# Design review: a helical minibinder against a Spirosoma PqqD family protein

## The starting design and how it sat

The starting design was an 82-residue, three-helix minibinder set against a PqqD family protein from Spirosoma. All structures and binding outcomes described here were computed, and none was measured in an experiment.

Target sequence, possibly one domain of the protein: MIVNQYIISPAIVCENFDNEVIIVNMSRGHYYSLRDASFTIWQGLAAGLSPENLLAYLTTTYTVEENALHQPLRYFLDQLAMEGLIIEGTPAQVDTLPAPENRQAFTSPTLEIYTDMADLLALDPIHDVSPVEGWPIKK

Starting binder sequence: MSKREEVIEYFKKELKDFLLKNYPDIKKIDEDEFNKILKESLKLFSDDIYELAKKYGIDKEFVKELFVLVFIKVFRKLKREQ

Folding the sequences together gives this model.
Amino acid sequence: MIVNQYIISPAIVCENFDNEVIIVNMSRGHYYSLRDASFTIWQGLAAGLSPENLLAYLTTTYTVEENALHQPLRYFLDQLAMEGLIIEGTPAQVDTLPAPENRQAFTSPTLEIYTDMADLLALDPIHDVSPVEGWPIKK
Amino acid sequence: MSKREEVIEYFKKELKDFLLKNYPDIKKIDEDEFNKILKESLKLFSDDIYELAKKYGIDKEFVKELFVLVFIKVFRKLKREQ
Repeated sequence: MIVNQYIISPAIVCENFDNEVIIVNMSRGHYYSLRDASFTIWQGLAAGLSPENLLAYLTTTYTVEENALHQPLRYFLDQLAMEGLIIEGTPAQVDTLPAPENRQAFTSPTLEIYTDMADLLALDPIHDVSPVEGWPIKK
Repeated sequence: MSKREEVIEYFKKELKDFLLKNYPDIKKIDEDEFNKILKESLKLFSDDIYELAKKYGIDKEFVKELFVLVFIKVFRKLKREQ
């Protein structure tokens, strides 16, 4: 049984692109890609599903038994929390989301983490943005 | 269209044109080179970020976050389409 309640961290920005979510966490200098089950889980969290209702939703979306979902879901939620993408909180009172007409094959969710943007944290938001000579021309 | 959506659409257009012109062999770009291009592009678009923040009265740091997000999205889309 999943015992924690989560909400999407207000400190991140994300955008959906078809069946992929891109997430940027500027404070950590990380970005993330969520596809397949990871995408579905994120959409559920963003809509306000509790972990319990998310588990139920996954069984309506994928050809997988509920007892096979507990460990993969807990592990994935822990990864999201460790990256600061979700935080403990009371989700909205949303019970479920529309399911697809056909259930899909289930692959355990993964979190693709890209960490090489640390220099973006050093940018001063009040810095003069005047061009420095020698920069490539964007035109 | 919301202010957020207008900024996203502006950068989607500009970054698509920029990447296609300057990096036509996008499939060959590895993660290290991607991060260098992103950092350089952020600097090249600094005036755009500042002007959009002014135009819409929104925080410059938020516009920067949208730029980075859209850059990643456009880059991955172009890489997939090649």

Helix 3 of the binder lay across the target's strands, where its Val68, Leu69 and Ile72 covered a largely hydrophobic patch that included target Val13, Ile22, Val24 and Tyr31. Binder Lys73, Arg76 and Arg80, joined by Arg4 from helix 1, formed salt bridges along an acidic edge made of target Glu15, Glu20 and Glu112. Helix 2 followed the target's C-terminal region, from Tyr114 past Leu120 and Leu123 to Trp135 and Lys138.

Each variant was made from the best design so far, called the template, and compared with it.

## Contacts with the target's C-terminal region

K60R changed a helix 3 lysine that rested against target Pro125 and hydrogen-bonded to its backbone. Predicted binding was about the same, and the swap was not kept. The arginine lay against target Ile126 instead, apparently trading one contact for another of similar worth.

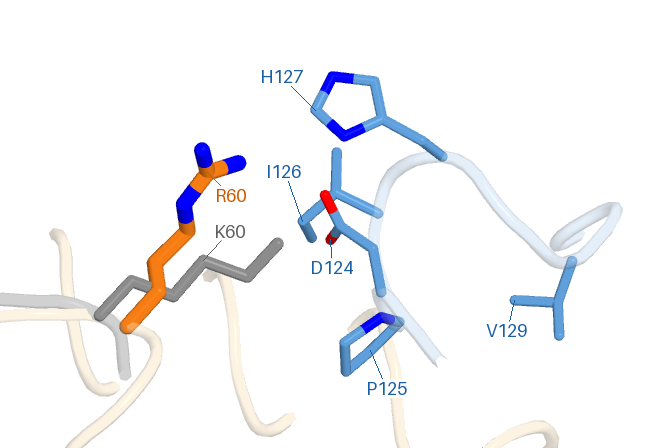
K60R near target Pro125, Ile126 and His127, with the old side chain in gray, the new one in orange and target residues in blue. The close-ups each come from a single predicted structure, whose polar contacts are dashed; the description keeps to bonds found in a majority of the models.

N22V replaced a helix 1 asparagine that only grazed target Ile137. The variant scored level with the template, which stayed in place. The valine found no lasting partner, and contacts gained along helix 2 may have offset others lost along helix 3.

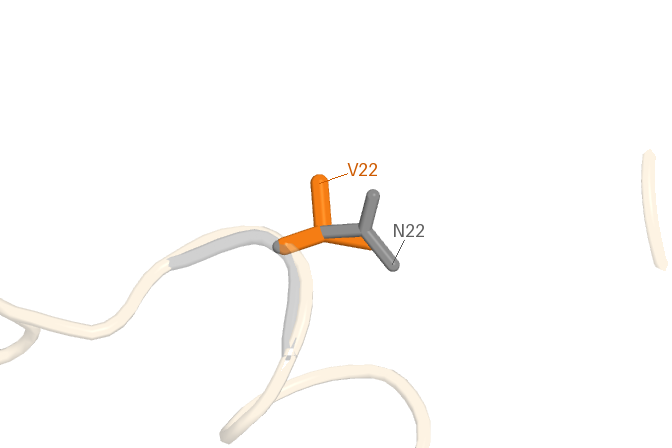
N22V, with the old binder laid onto the new pose and no target residue close enough to be drawn.

D47A+E61Y removed two binder acids at the fringe of the interface: Asp47 brushed target Val129, and Glu61 brushed target Met26 and Pro125. The calculation had no clear preference, and neither swap was retained. The pose shifted, but the alanine made no stable contact and the tyrosine only skimmed target Asp124 and His127, so its ring probably buried little surface.

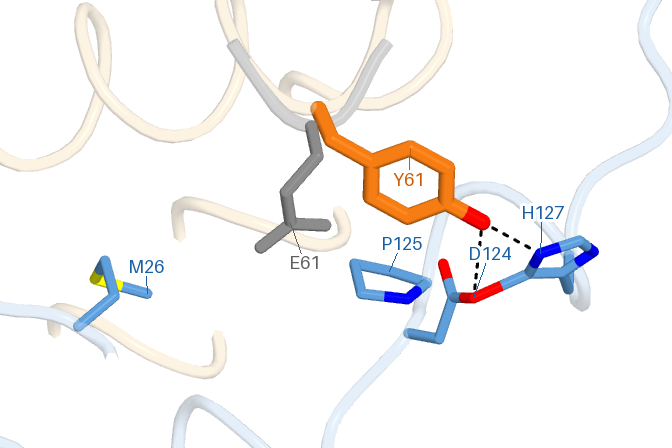
E61Y with target Met26, Asp124, Pro125 and His127.

D47G took away the same helix 2 side chain near target Val129. Predicted binding was essentially unchanged, so the aspartate stayed. In a shifted pose, the glycine lay just within reach of target Trp135, and binder Tyr50 settled against that ring. As with the alanine, the result suggested that this acid contributed little.

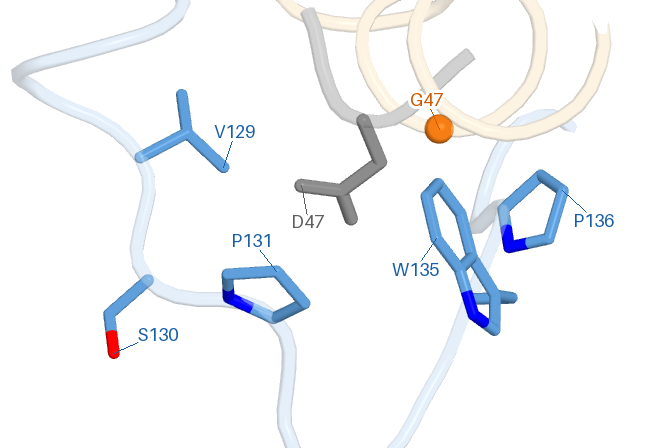
D47G with target Val129, Ser130, Pro131, Trp135 and Pro136.

N35Y+L42Y altered the contact face of helix 2, where Asn35 had met target Asp116 and Leu42 had met target Leu120 and Leu123. The pair was disfavored by the calculation and dropped. The model could not place this binder reliably, leaving no new contacts to interpret. Two bulky rings may have crowded the face, but neither swap could be blamed individually.

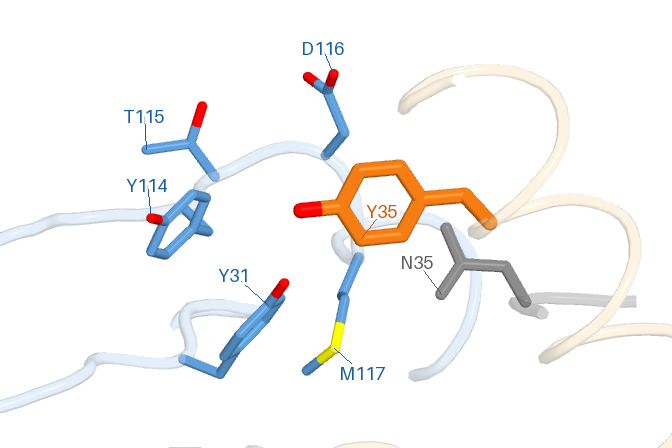
N35Y with target Tyr31, Tyr114, Thr115, Asp116 and Met117.

L42V+E61W shortened the leucine that touched target Leu120 and Leu123, and enlarged the glutamate near target Met26 and Pro125. The variant scored on a par with the template and was not adopted. The valine kept both of the leucine's partners, while the tryptophan spread along target Ala122 to Pro125. That extra contact brought no net predicted gain, although opposing effects of the two swaps could not be excluded.

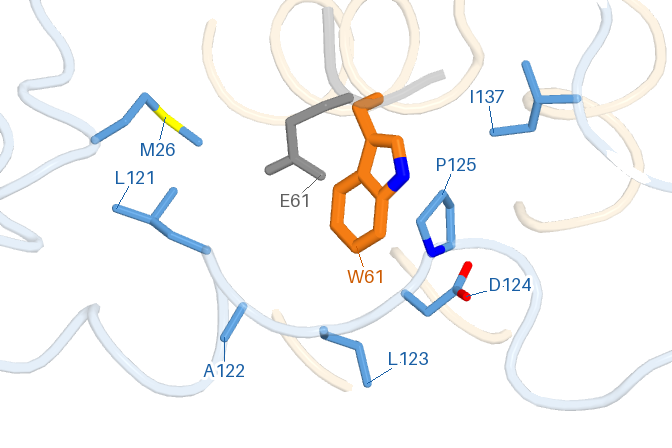
E61W with target Met26, Ala122, Leu123, Asp124 and Pro125.

## The strand patch and target Leu123

L69N put a polar amide in place of the helix 3 leucine that covered target Val13, Cys14 and Glu15. Predicted binding was far weaker, and the leucine was retained. No dependable pose emerged. Asparagine is shorter, costly to remove from water and less suited to a helix, so it probably could not replace the leucine's hydrophobic fit against the strand.

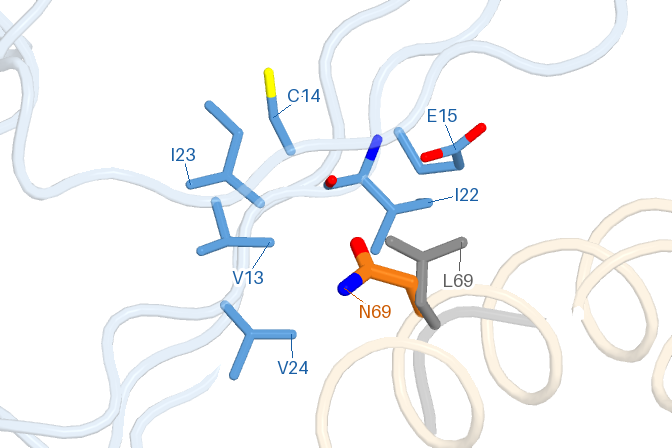
L69N with target Val13, Cys14, Glu15, Ile22 and Val24.

K43Y exchanged a helix 2 lysine that lay against target Trp135. The calculation favored this variant, and it became the template. The tyrosine rested on target Leu123, where a broad, rigid ring plausibly offered a better hydrophobic partner than a flexible, charged chain.

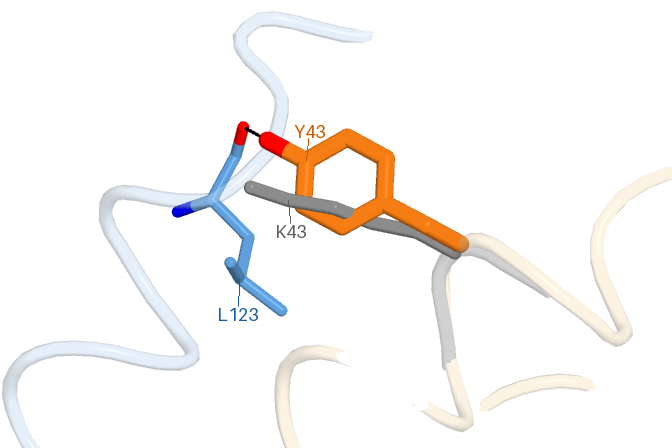
K43Y with target Leu123, the old binder laid onto the new pose.

L66Y, made with binder Tyr43 now in place, enlarged a helix 3 leucine that scarcely reached target Val13. It scored below the template and was set aside. The tyrosine had no persistent contact with the target, while binder Leu38 gained one with target Met117. These contacts did not explain the decline.

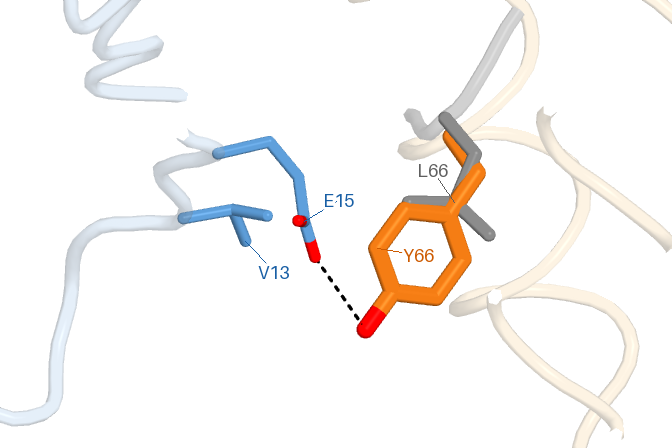
L66Y with target Val13 and Glu15.

## Helix 3 along the strands and their acidic edge

R76Q neutralized a binder arginine that formed salt bridges with target Glu20 and Glu112 and hydrogen bonds with target Ser33 and Tyr114, while sitting near the like charge of target Arg35. By the model, the variant was less likely to bind, and it was not kept. The glutamine made only glancing contact with its surroundings, including target Tyr31 and Tyr114. It seemed to have given up the arginine's polar network without supplying a substitute.

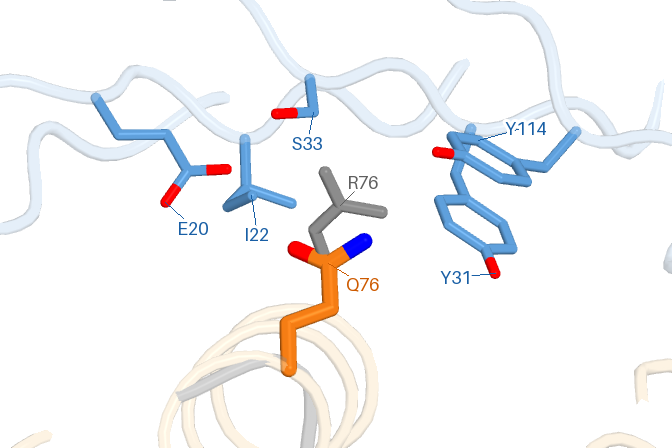
R76Q with target Glu20, Ile22, Tyr31, Ser33 and Tyr114, the old binder laid onto the new pose.

R76H put a compact ring in place of the same arginine, with its links to target Glu20, Glu112, Ser33 and Tyr114. This variant scored far above the template and replaced it. The histidine nestled against target Tyr31 and Tyr114 and hydrogen-bonded to Tyr31. Binder Glu31 and Lys64 also gained hydrogen bonds to the backbone of target Thr115 and Leu121, respectively. Glutamine had likewise removed the charge near target Arg35, so relief of repulsion was an unlikely explanation by itself. The ring's fit against the two tyrosines accounted better for both results.

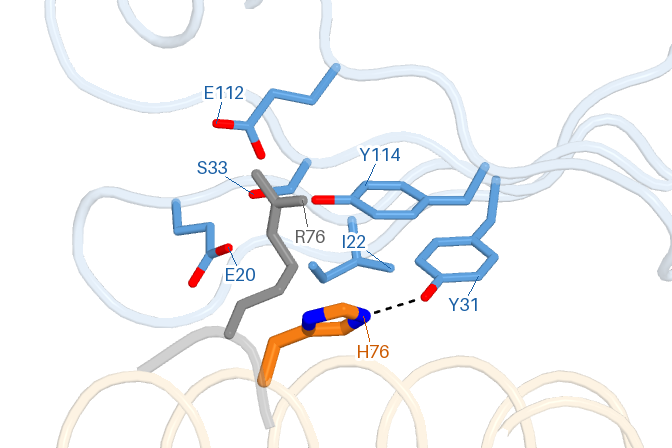
R76H with target Glu20, Tyr31, Ser33, Glu112 and Tyr114.

L69M was made on the template carrying Tyr43 and His76, in which binder Leu69 touched target Val13, Cys14 and Ile22. It was strongly disfavored by the calculation and discarded. The methionine reached target Glu15, Phe17, Ile22 and Val24 but left Val13 and Cys14. Target Tyr31 also lost its hydrogen bond with binder His76 and its contact with binder Phe34. Taken with L69N, this suggested that the site needed leucine's branched shape as well as its hydrophobicity.

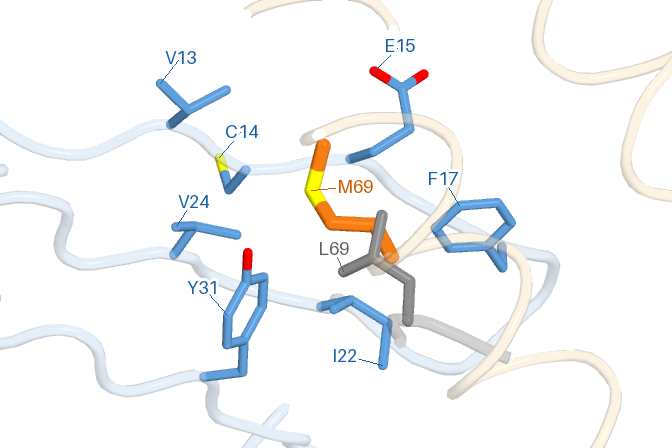
L69M with target Val13, Cys14, Glu15, Phe17, Ile22 and Val24.

V70I added a carbon to the binder valine lying against target Phe17. Predicted binding hardly moved, and the valine stayed. The isoleucine met the same ring, suggesting that either branched side chain was enough there.

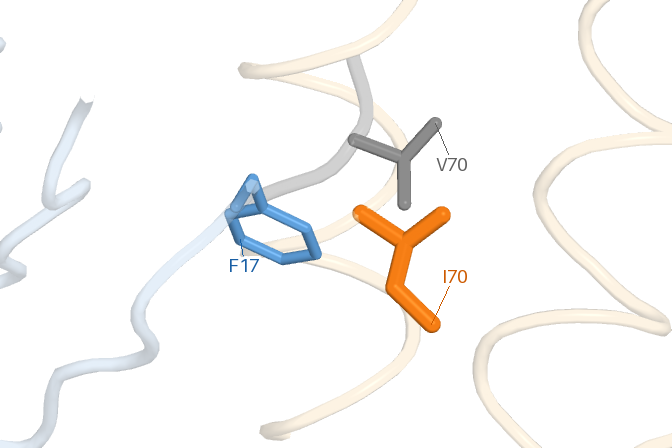
V70I with target Phe17.

I29V+K73Y changed a binder loop isoleucine with no regular target contact, and a helix 3 lysine that touched target Phe17 and now formed a salt bridge with target Glu20. Predicted binding was stronger, and both swaps entered the template. Binder Val29 remained out of contact, whereas Tyr73 lay across target Phe17, Glu20 and Ile22. Aromatic packing there was the likelier source of the gain, though neither swap was tested alone.

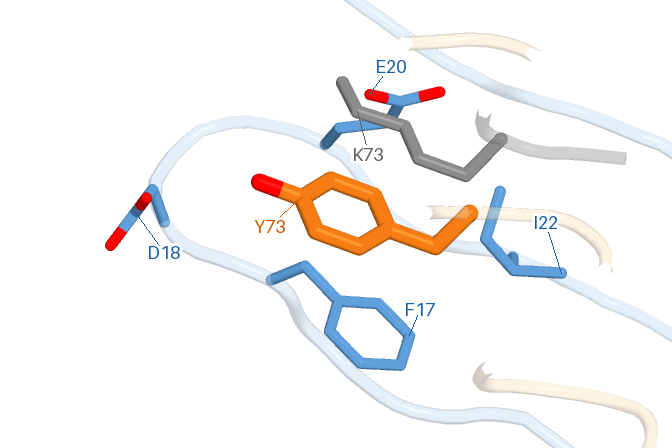
K73Y with target Phe17, Asp18, Glu20 and Ile22.

R80L replaced a binder arginine that paired with target Glu20 and lay against target Arg35 despite their like charges. The variant scored far below the template and was not carried forward. The leucine made only faint contact with target Arg35. Losing the salt bridge was the probable cause, particularly as binder positions 73 and 76 no longer supplied one to target Glu20.

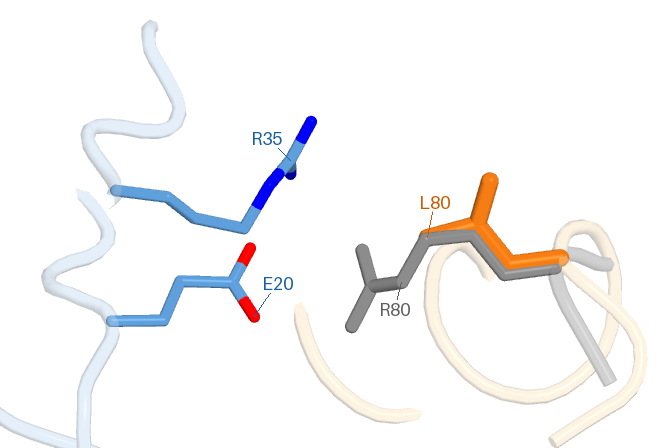
R80L with target Glu20 and Arg35.

## Helix 2 from target Tyr31 to the tail

E31Q removed the charge from a binder glutamate that hydrogen-bonded to the backbone of target Thr115, close to the acidic target Asp116. The variant was about as likely to bind, by the model, and the template stood. The glutamine only brushed target Tyr31, Tyr114 and Thr115. Reduced repulsion may have balanced the lost hydrogen bond.

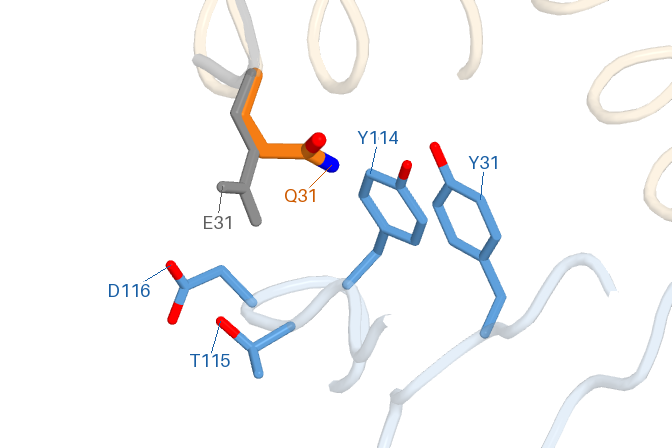
E31Q with target Tyr31, Tyr114, Thr115 and Asp116.

F34L substituted a smaller, aliphatic side chain for the binder ring that leaned on target Tyr31. Predicted binding was weaker, so the phenylalanine remained. The leucine hardly reached that tyrosine, implying that the contact depended on the length or flat face of the ring.

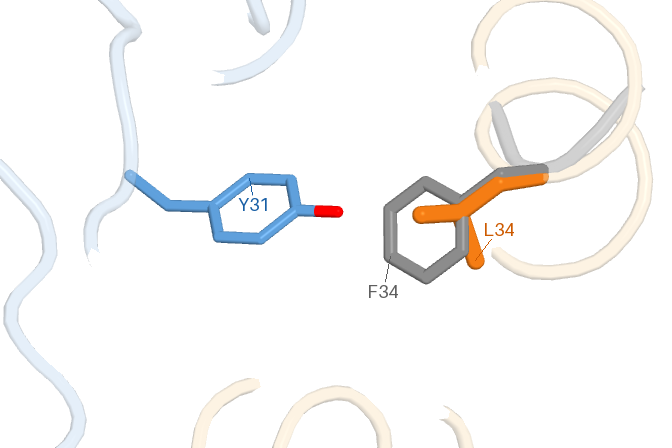
F34L with target Tyr31, the old binder laid onto the new pose.

F45L+Y73I exchanged two binder aromatics: Phe45, against target Lys139, and Tyr73, against target Phe17, Glu20 and Ile22. The calculation disfavored the pair, and both rings were kept. The leucine had no stable partner, while the isoleucine held target Phe17 and Ile22 but met Glu15 in place of Glu20. The pose shifted, and binder Phe18 lost contact with target Ile137 and Lys139. A looser hold on the target's tail may have contributed, but the effects of the two swaps could not be separated.

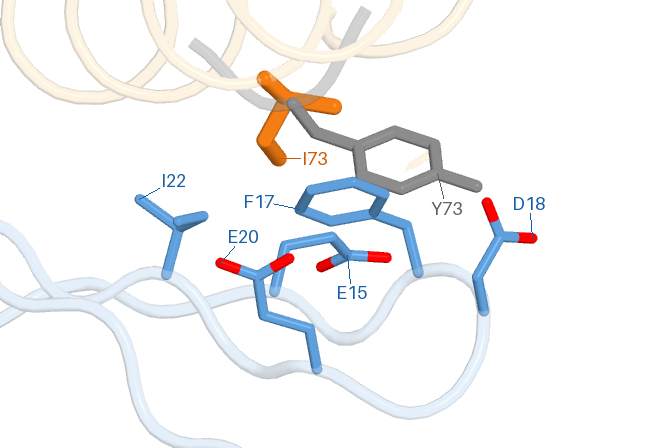
Y73I with target Glu15, Phe17, Asp18, Glu20 and Ile22.

E40Q neutralized a helix 2 glutamate that rested on target Trp135. It scored about even with the template and was not taken up. The glutamine only grazed target Trp135 and Ile137, suggesting that neither the charge nor the original contact mattered much.

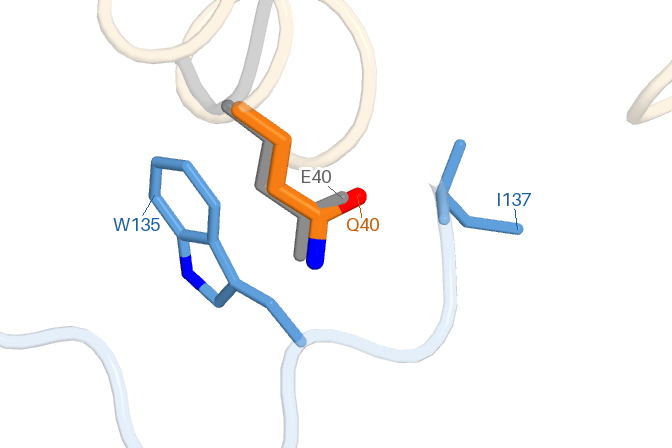
E40Q with target Trp135 and Ile137.

## The whole interface

The best design overall was I29V+K43Y+K73Y+R76H. Its predicted binding was far stronger than that of the starting design, and its interface was modelled with confidence.

Final binder sequence: MSKREEVIEYFKKELKDFLLKNYPDIKKVDEDEFNKILKESLYLFSDDIYELAKKYGIDKEFVKELFVLVFIYVFHKLKREQ

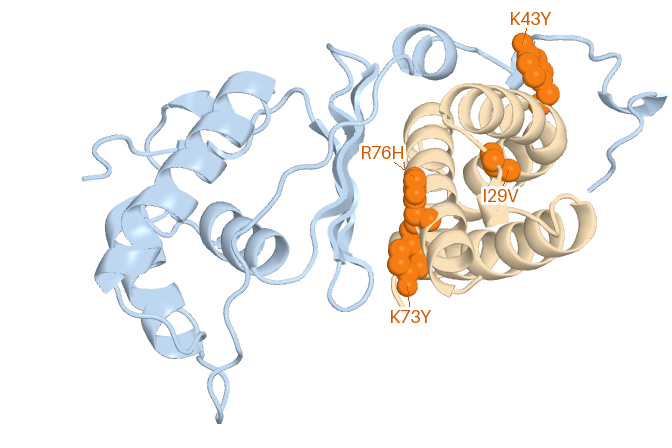
The whole final complex, with the target in pale blue, the binder in pale orange and the side chains that differ from the start as orange spheres.

In this complex, binder Tyr43 lay against target Leu123, Pro125 and Asp128 and hydrogen-bonded to Asp128. Binder Arg4 still held target Cys14 and Glu15, while binder Val68 and Ile72 provided hydrophobic contact along helix 3. Those three binder positions were never varied, so their importance remained untested.

## What this target wants from a binder

The predictions favored close, shape-specific packing of helix 3 against the target's strands. That meant leucine at binder position 69, over target Val13, Cys14 and Ile22, and histidine at 76, against target Tyr31 and Tyr114. They also favored arginine at binder position 80, which kept a salt bridge to target Glu20.

Around this core, the calculation preferred aromatic side chains on the binder: phenylalanine at 34 against target Tyr31, and tyrosine at 43 against target Leu123. Tyrosine at 73, over target Phe17 and Ile22, probably belonged with them, although its evidence came only from paired swaps.

The binder changes to avoid, by these predictions, were asparagine or methionine at 69, glutamine at 76, leucine at 34 or 80, and tyrosine at 66, along with the pairs N35Y+L42Y and F45L+Y73I. The swaps tried at binder positions 22, 31, 40, 47, 60, 61 and 70, some of them in pairs, left predicted binding about where it was. Added bulk was therefore not enough, and the predictions favored it only at particular sites where a ring could settle against the target's hydrophobic or aromatic side chains.